# Antibody edits against a MoaD/ThiS family protein

Target, a MoaD/ThiS family protein from Bacillota: MVRVLFFAGIREITRAKETRVAAGSVEELLRELAARYGPKFQSAVYGPDGLSREAILILNGRHLAHLPDGLKTKLVPGDTVSIFPLVAGG

Starting antibody Fv, with heavy and light chains each numbered sequentially: VH: QVQLVQSGAEVKKPGASVKVSCKASGYTFTKSIMNWVRQATGQGLEWMGGMQPGNGGTGYAQKFQGRVTMTTNTAISTAYMELSSLRSEDTAVYYCVRGLIISPSSKIEILFDPWGQGTLVTVSS VL: QSVLTQPPSASGTPGQRVTISCSGSSSNIGEFGVSWYQQLPGTAPKLLIYSNNKRPSGVPDRFSGSKSGTSASLAIGGLQSEDEADYYCAALDDDGNLRFVFGGGTRLTVL

In silico complex, binder last:
């Protein structure tokens, strides 16, 4: 299980500070979360080219932009993913 | 060595706009958040907002919503902050600063390192 | 009026230890890491402490930080005249809107 932490407006959509998801990659994780939390989550997190420009994703303390495989980055049990908006105000 | 070099001081009249530039070097410009912080004379630090140069995403402090625009030109590793409808209370030193995201102990944190040298913007009649 | 509250001033004599407090809430210091910034007169701020108690390369070990609950503290041991500066604590704040906040600043005078 991968631990997922939510912040700010994303936390308001999920109504949870965290959840746990079985997923083998970042993109699979996001797909599972979108299925779990519905269209508002999908709108907050997805954009035309994958992750929304106004969302920030951190895997085990590393920003997505520093991950060589990006959204295809593999996940293992015990990984922690944090998702939050760049925008202050939601 | 990571370095942020800002444009020179500006003098503006109330109602005008100002656009401050910030040229980055020594790191991959698109892989960090660029932030803007201002400081009025003899006052504290005030975070204005930040942006992700890689995708153009922005987040502005509520106080500046509607007056501030943060942009980049990634081809020359340069960030810009434009503040419109200037008033005398906008007189301040404006800093660009690289935001680094870290996650110690499954928490998130943003740290500001390095800072640009600052750009004094004076708004007077 | 700052979300993070610092005393406006502090003082000490060379060689002494001085502490600067930073008082916050569960939405900032209680949830997120604390950083500290030193601003020498006429200069840009400089990162001094991050993750509550860690020093970046080049910061002397006489600077130390701590956090307890919703409060943080910066300690400066072996006080030197060049430590005369403004000091700011900072953290993320999430009260439904994520933002970055600074304390009001503390002016340290070395007597």
């Amino acid at each position: 299980m991968v631990r997922v932490l939510f912040f700010a407006g994303i936390r308001e959509i999920t109504r949870a500070k965290e959840t746990r998801v079985a997923a083998g990659s970042v993109e699979e994780l996001l797909r599972e979360l979108a299925a779990r939390y519905g269209p508002k989550f999908q709108s907050a997190v997805y954009g035309p080219d994958g992750l929304s420009r106004e969302a920030i994703l951190i895997l085990n303390g590393r920003h997505l932009a520093h991950l060589p495989d990006g959204l295809k980055t593999k996940l293992v049990p015990g990984d922690t993913v944090s998702i939050f908006p760049l925008v202050a105000g939601g | 060595q990571v370095q942020l070099v800002q444009s020179g001081a500006e003098v503006k009249k109330p109602g005008a706009s100002v656009k401050v530039s910030c040229k980055a070097s020594g790191y991959t410009f698109t892989k960090s958040i660029m932030n803007w912080v201002r400081q009025a004379t003899g006052q504290g630090l005030e975070w204005m907002g930040g942006m992700q140069p890689g995708n153009g995403g922005t987040g502005y402090a509520q106080k500046f919503q509607g007056r501030v625009t943060m942009t980049t030109n990634t081809a020359i590793s340069t960030a810009y902050m434009e503040l419109s409808s200037l008033r005398s209370e906008d007189t301040a030193v404006y800093y660009c600063v690289r935001g680094l995201i870290i996650s110690p102990s499954s928490k998130i944190e943003i740290l500001f390192d390095p800072w640009g040298q600052g750009t004094l913007v004076t708004v007077s009649s | 009026q700052s979300v993070l509250t610092q005393p406006p001033s502090a003082s000490g004599t060379p060689g002494q230890r001085v502490t600067i407090s930073c008082s916050g809430s569960s939405s900032n210091i209680g949830e997120f890491g604390v950083s500290w910034y030193q601003q020498l007169p006429g200069t840009a701020p400089k990162l001094l402490i991050y993750s509550n108690n860690k020093r970046p390369s080049g910061v002397p070990d006489r600077f130390s930080g701590s956090k307890s609950g919703t409060s943080a503290s910066l300690a400066i041991g072996g006080l030197q005249s060049e430590d005369e500066a403004d000091y700011y604590c900072a953290a993320l704040d999430d009260d439904g809107n994520l933002r970055f906040v600074f304390g009001g600043g503390t002016r340290l005078t070395v007597l």

All structures and binding effects here come from computation, not measurement.

## The L1 and H2 loops

Q: What does light Gly33Leu do?

A: The mutant ranks higher and becomes the parent sequence. The starting design has no reliable binding pose, and the new CDR-L1 leucine makes no lasting contact with the target, so contacts do not explain the gain.

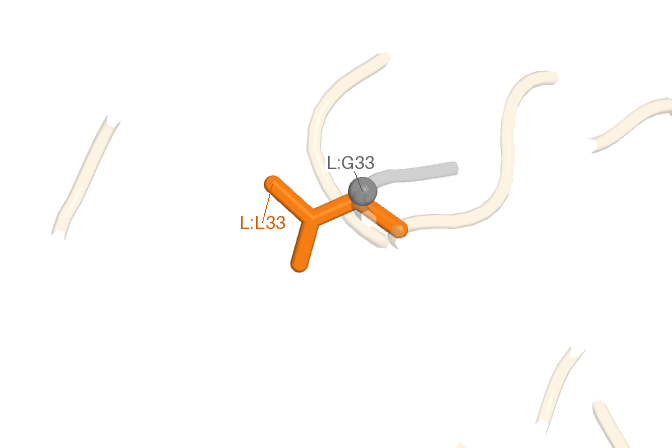
Light Gly33Leu, with no target residue near enough to draw; close-ups show old side chains in gray, new ones in orange and target residues in blue. Only one of the repeated predictions is pictured each time, with dashes for its possible hydrogen bonds; the text counts only contacts that most of the models share.

Q: How do heavy Gly57Arg, light Phe32Tyr and light Arg99Pro fare together?

A: They are predicted to weaken binding greatly and are dropped. In the parent sequence, heavy Gly57 grazes target Arg53 and Leu86, light Phe32 rests against target Phe7, and light Arg99 brushes target Val87. The mutant cannot be placed reliably, and no single edit can be blamed.

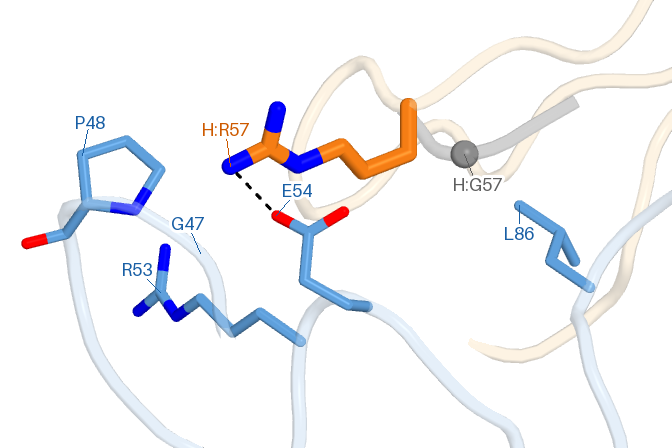
Heavy Gly57Arg with target Arg53, Glu54 and Leu86.

Q: What follows from heavy Asn55Arg with heavy Ser106Asn?

A: This pair ranks higher and is kept. Heavy Asn55 lies against target Arg53, whereas the longer arginine reaches Leu51 and hydrogen-bonds to the backbone of Leu51 and Ser52. Heavy 106 trades a hydrogen bond to target Arg3 for contact with Thr80, and heavy Lys31 meets target Ala65. Arginine suits exposed backbone carbonyls, but either edit could supply the gain.

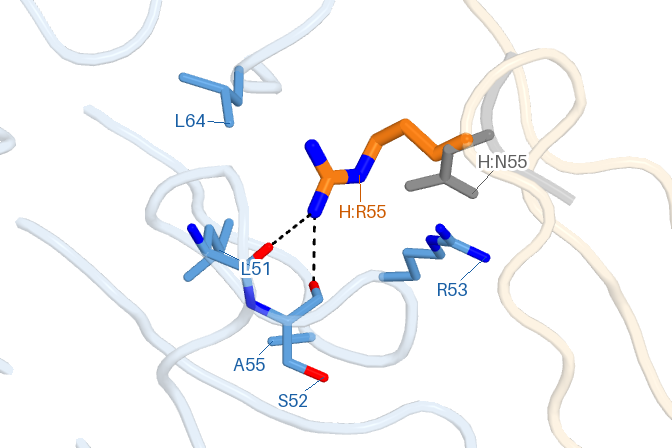
Heavy Asn55Arg with target Leu51, Ser52 and Arg53.

## Around target Phe7, Ala8 and Phe84

Q: What is the effect of heavy Ile108Pro with light Leu98Gly?

A: Predicted binding strengthens, and both edits carry forward. Like isoleucine, the proline sits against target Phe7 and Phe84. Light 98 gives up Phe84 and only skims target Ala8 and Val87 to Gly89. Heavy Ser103, Asn106 and Lys107 gain contacts with target Ile58, Ser82 and Phe7 respectively, suggesting that the pair lets CDR-H3 settle closer.

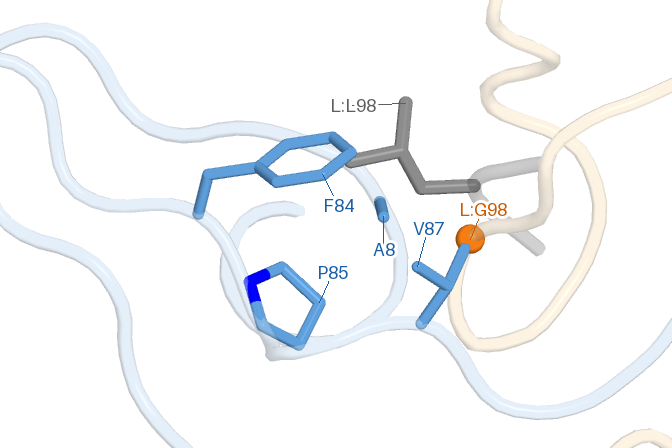
Light Leu98Gly with target Ala8, Phe84, Pro85 and Val87.

Q: How does light Phe32Asn compare?

A: It ranks lower, so phenylalanine stays. The small polar asparagine loses the ring's contact with target Phe7, and light Asp94 loses its hydrogen bond to the target Ala8 backbone. The aromatic pairing probably steadies this region.

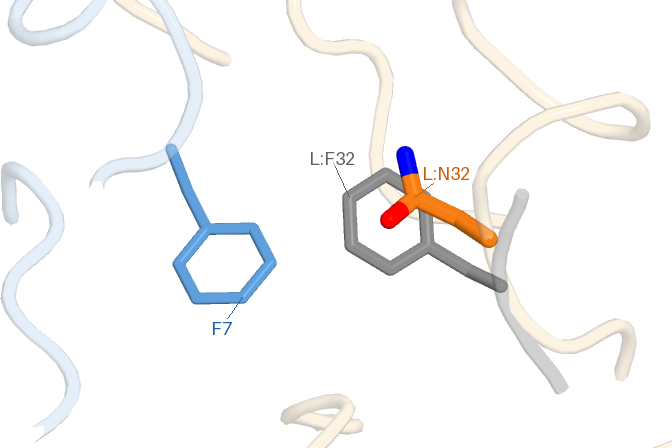
Light Phe32Asn with target Phe7.

Q: What about light Asp94Asn?

A: The edit is predicted to strengthen binding and joins the parent sequence. Both side chains touch target Ala8 and hydrogen-bond to its backbone, but asparagine gives up the salt bridge to target Arg11. The contacts alone do not explain the gain; a neutral amide may be less costly to shield from water.

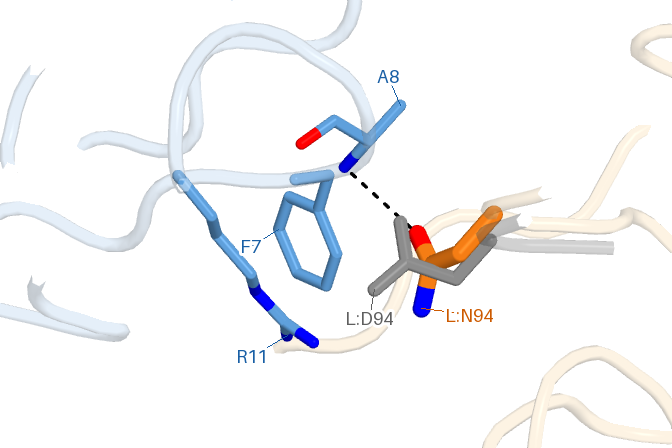
Light Asp94Asn with target Phe7, Ala8 and Arg11.

## H3 and its neighbouring loops

Q: Where does heavy Ser103Gly rank?

A: About level with the parent sequence, which is retained. Serine's contacts with target Ile58 and Gly61 give way to a hydrogen bond between the backbones of heavy 103 and Gly61. Light Glu31 gains contact with target Phe7, while heavy Gln52 loses its bond to target His63. These changes may offset each other.

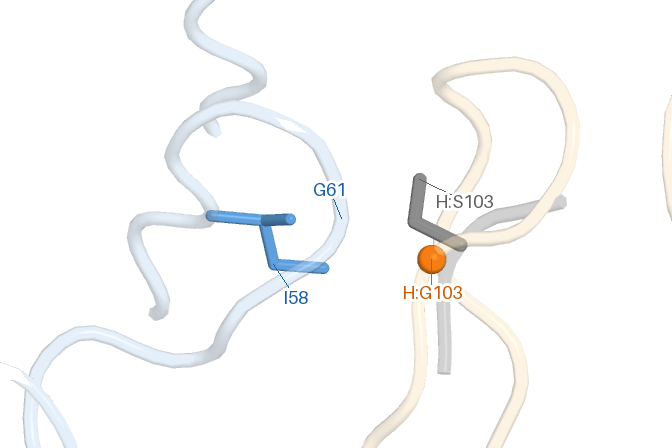
Heavy Ser103Gly with target Ile58 and Gly61.

Q: What do heavy Thr30Phe and heavy Asn106Tyr do together?

A: The mutant ranks lower and is set aside. Heavy 30 loses its faint touch on target Ala65. The tyrosine keeps target Thr80, adds Asn60 and bonds to Ser82 through its backbone. Heavy Gln52 again loses target His63, but that cost nothing overall in the previous mutant, so the cause is unclear.

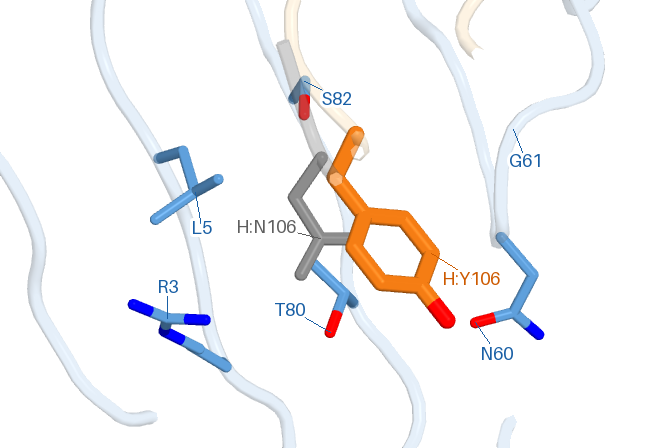
Heavy Asn106Tyr with target Asn60, Thr80 and Ser82.

Q: How does heavy Lys31Phe fare with light Arg99Pro?

A: Together they are predicted to weaken binding, and neither is kept. Heavy 31 holds on to target His66 but loses Ala65. Light Arg99 touches target Phe84 and hydrogen-bonds to the backbone of Pro85 and Val87. Proline touches Phe84 and Val87 but cannot donate hydrogen bonds, a plausible part of the loss.

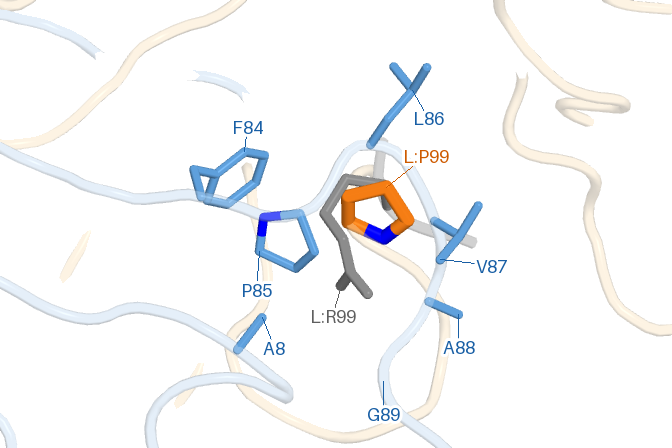
Light Arg99Pro with target Phe84, Pro85 and Val87.

Q: What comes of heavy Ile102Trp, heavy Ser105Asp and light Leu92Ala?

A: The trio ranks higher and becomes the parent sequence. None of the new side chains holds a target contact: heavy 102 stops brushing target Gly61, heavy 105 remains free, and light 92 leaves target Phe84. However, heavy Ile33 now meets target Ile56, and heavy Asn106 bonds to the Gly61 backbone. The benefit seems indirect and cannot be assigned to one edit.

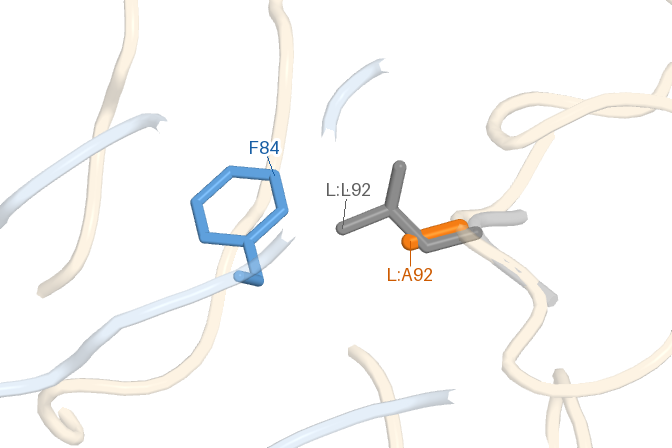
Light Leu92Ala with target Phe84.

Q: What happens with heavy Pro108Asn?

A: Predicted binding weakens sharply, so proline stays. Asparagine keeps target Phe7 but loses Phe84, which light Phe32 now touches. Heavy Asn106 loses its bonds to target Gly61 and Ser82, and heavy Lys107 leaves Phe7. A nonpolar residue, as both isoleucine and proline are, seems to suit these rings, and proline may also brace the loop.

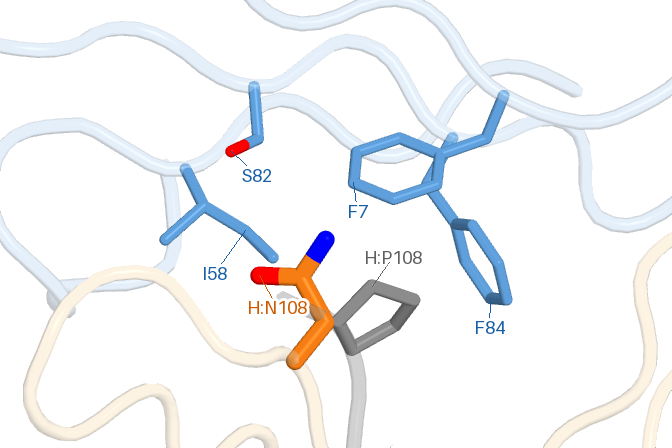
Heavy Pro108Asn with target Phe7, Ile58, Ser82 and Phe84.

## L1, L3 and the target's Ala8 region

Q: How do light Phe32Ile and light Gly96Ala perform?

A: They rank lower and are discarded. Isoleucine loses target Phe7, and alanine loses glycine's faint touch on target Gly89. Heavy-chain contacts drift from target Ile56 toward Leu86 and Val87, and light Asn94 no longer rests on target Ala8. As with Phe32Asn, the missing ring may matter, though the second edit clouds the comparison.

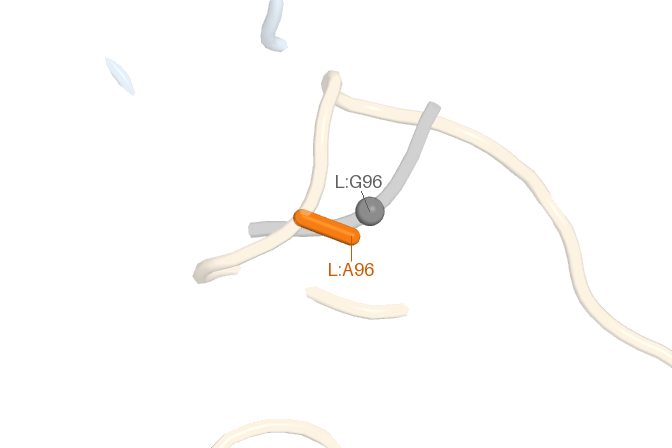
Light Gly96Ala, with no target residue near enough to draw.

Q: What does light Asn94Gly change?

A: This edit is predicted to weaken binding and is not adopted. Glycine only skims target Ala8 and Gly9, without the backbone hydrogen bond that both aspartate and asparagine make. Light Glu31 gains contact with target Phe7, which apparently does not compensate.

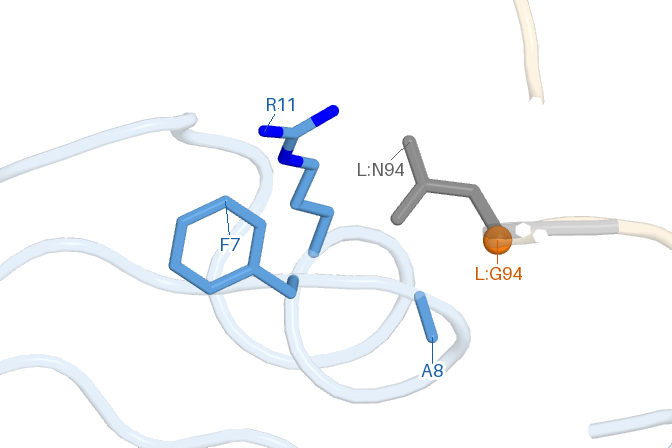
Light Asn94Gly with target Phe7, Ala8 and Arg11.

## H2 and target Leu51 to Arg53

Q: What results from heavy Ile33Lys, heavy Arg55Lys and light Phe100Tyr?

A: The mutant ranks far lower and is dropped. The pose shifts: heavy 33 moves from target Ile56 to Leu86 and Gly90, heavy 55 leaves target Leu51 and Leu64 for Arg53, and light 100 loses target Phe84. Heavy Lys31 also loses target His66. New hydrogen bonds form but apparently cannot replace the lost contacts, and the edits' shares are unknown.

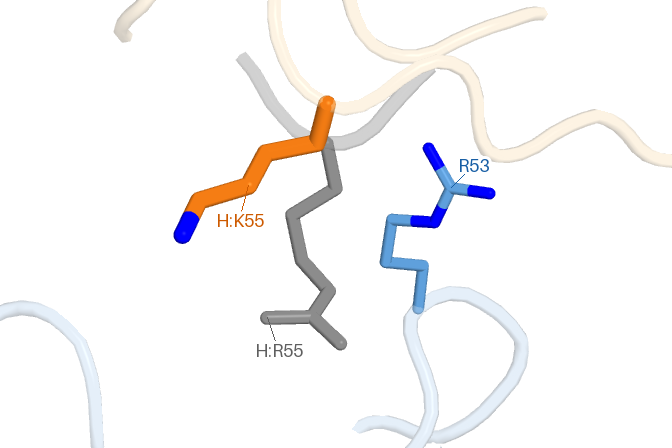
Heavy Arg55Lys with target Arg53, the old binder overlaid on the new pose.

Q: And heavy Arg55Trp alone?

A: It ranks lower, leaving arginine in place. Arginine lies along target Leu51 and Leu64 and bonds to the Leu51 backbone, while tryptophan merely grazes Leu51 to Arg53. Heavy Gln52 also loses its bond to the target Arg53 backbone. Flexible reach with a hydrogen-bonding tip seems more useful here than bulk.

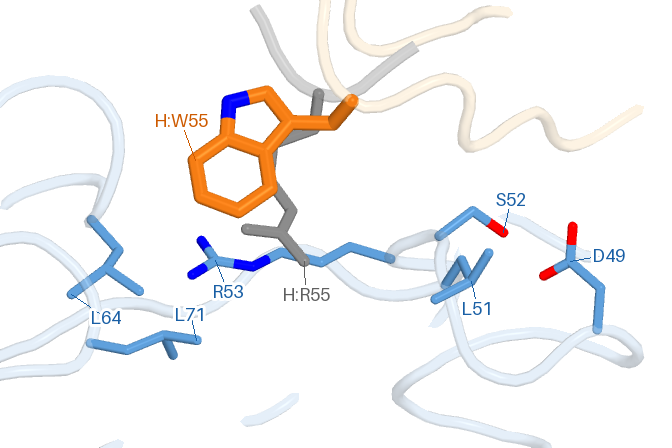
Heavy Arg55Trp with target Leu51, Ser52, Arg53 and Leu64.

Q: What is the outcome of heavy Gly57Asp?

A: Binding is predicted to weaken greatly, and glycine stays. Glycine only brushes target Arg53, Glu54 and Leu86. Aspartate forms a salt bridge with Arg53, but heavy Gln52 loses its bond to that residue's backbone and heavy Arg55 loses target Leu51. A side chain here probably displaces CDR-H2, which would also fit the mutant carrying Gly57Arg.

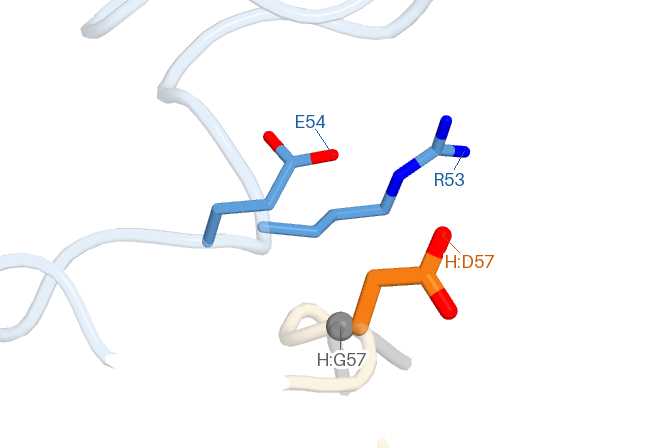
Heavy Gly57Asp with target Arg53 and Glu54.

## H3 and the light loops

Q: How does heavy Asn106Val fare with light Phe32Pro?

A: The pair ranks much lower and is not kept. Heavy Asn106 touches target Asn60 and Thr80 and bonds to Gly61 and Ser82, while light Phe32 meets target Phe7. Valine lacks the amide and proline the aromatic ring, but without a dependable pose their effects cannot be separated.

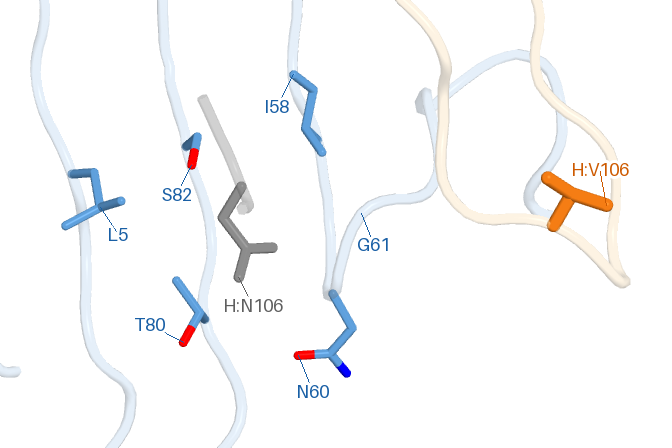
Heavy Asn106Val overlaid on the earlier pose, with target Asn60, Gly61, Thr80 and Ser82.

Q: What do heavy Ser103Gly, light Glu31Asp and light Asn94Val do together?

A: Predicted binding weakens steeply, and the parent sequence stands. There, heavy Ser103 touches target Ile58 and Gly61, light Glu31 forms a salt bridge with target Arg11, and light Asn94 bonds to target Ala8. The mutant's placement is uncertain. Ser103Gly was neutral earlier, so suspicion falls on the shorter acid or on valine, whose side chain cannot hydrogen-bond.

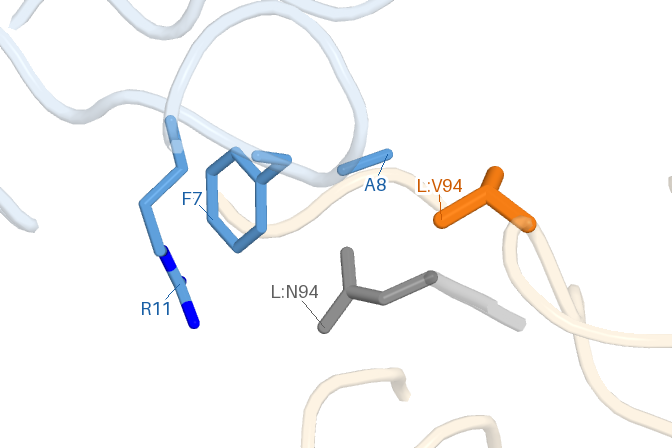
Light Asn94Val with target Phe7, Ala8 and Arg11.

## The whole interface

The best design ranks far higher than the start and has a confidently predicted interface. It carries heavy Asn55Arg, Ile102Trp, Ser105Asp, Ser106Asn and Ile108Pro, with light Gly33Leu, Leu92Ala, Asp94Asn and Leu98Gly.

Its sequence: VH: QVQLVQSGAEVKKPGASVKVSCKASGYTFTKSIMNWVRQATGQGLEWMGGMQPGRGGTGYAQKFQGRVTMTTNTAISTAYMELSSLRSEDTAVYYCVRGLIWSPDNKPEILFDPWGQGTLVTVSS VL: QSVLTQPPSASGTPGQRVTISCSGSSSNIGEFLVSWYQQLPGTAPKLLIYSNNKRPSGVPDRFSGSKSGTSASLAIGGLQSEDEADYYCAAADNDGNGRFVFGGGTRLTVL

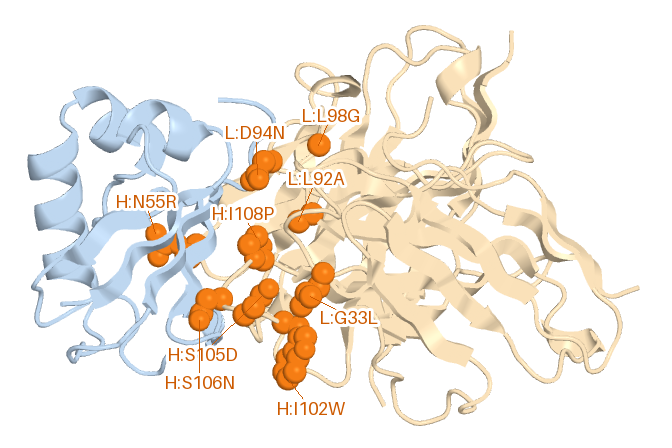
The final complex, with the target in pale blue, the binder in pale orange and side chains that differ from the start as orange spheres.

The predictions favor nonpolar cover for target Phe7 and Phe84, supplied by proline at heavy 108 and phenylalanine at light 32 and 100. Heavy Ile33 and Ile101 similarly cover target Ile56, and heavy Lys31 rests against target Ala65 and His66.

Around these patches, they favor side chains that hydrogen-bond to the target's backbone: heavy Arg55 to Leu51, heavy Gln52 to Arg53 and Ala55, heavy Asn106 to Gly61, light Asn94 to Ala8, and light Arg99 to Pro85 and Val87. Single edits give the clearest support for heavy 55 and 108 and light 32 and 94, and for keeping glycine at heavy 57.

The predictions argue against small polar replacements beside the target's aromatic rings, tryptophan at heavy 55 and glycine at light 94. They also caution against valuing a salt bridge for its own sake: removing one at light 94 accompanies a higher rank, while adding one at heavy 57 accompanies a far lower one.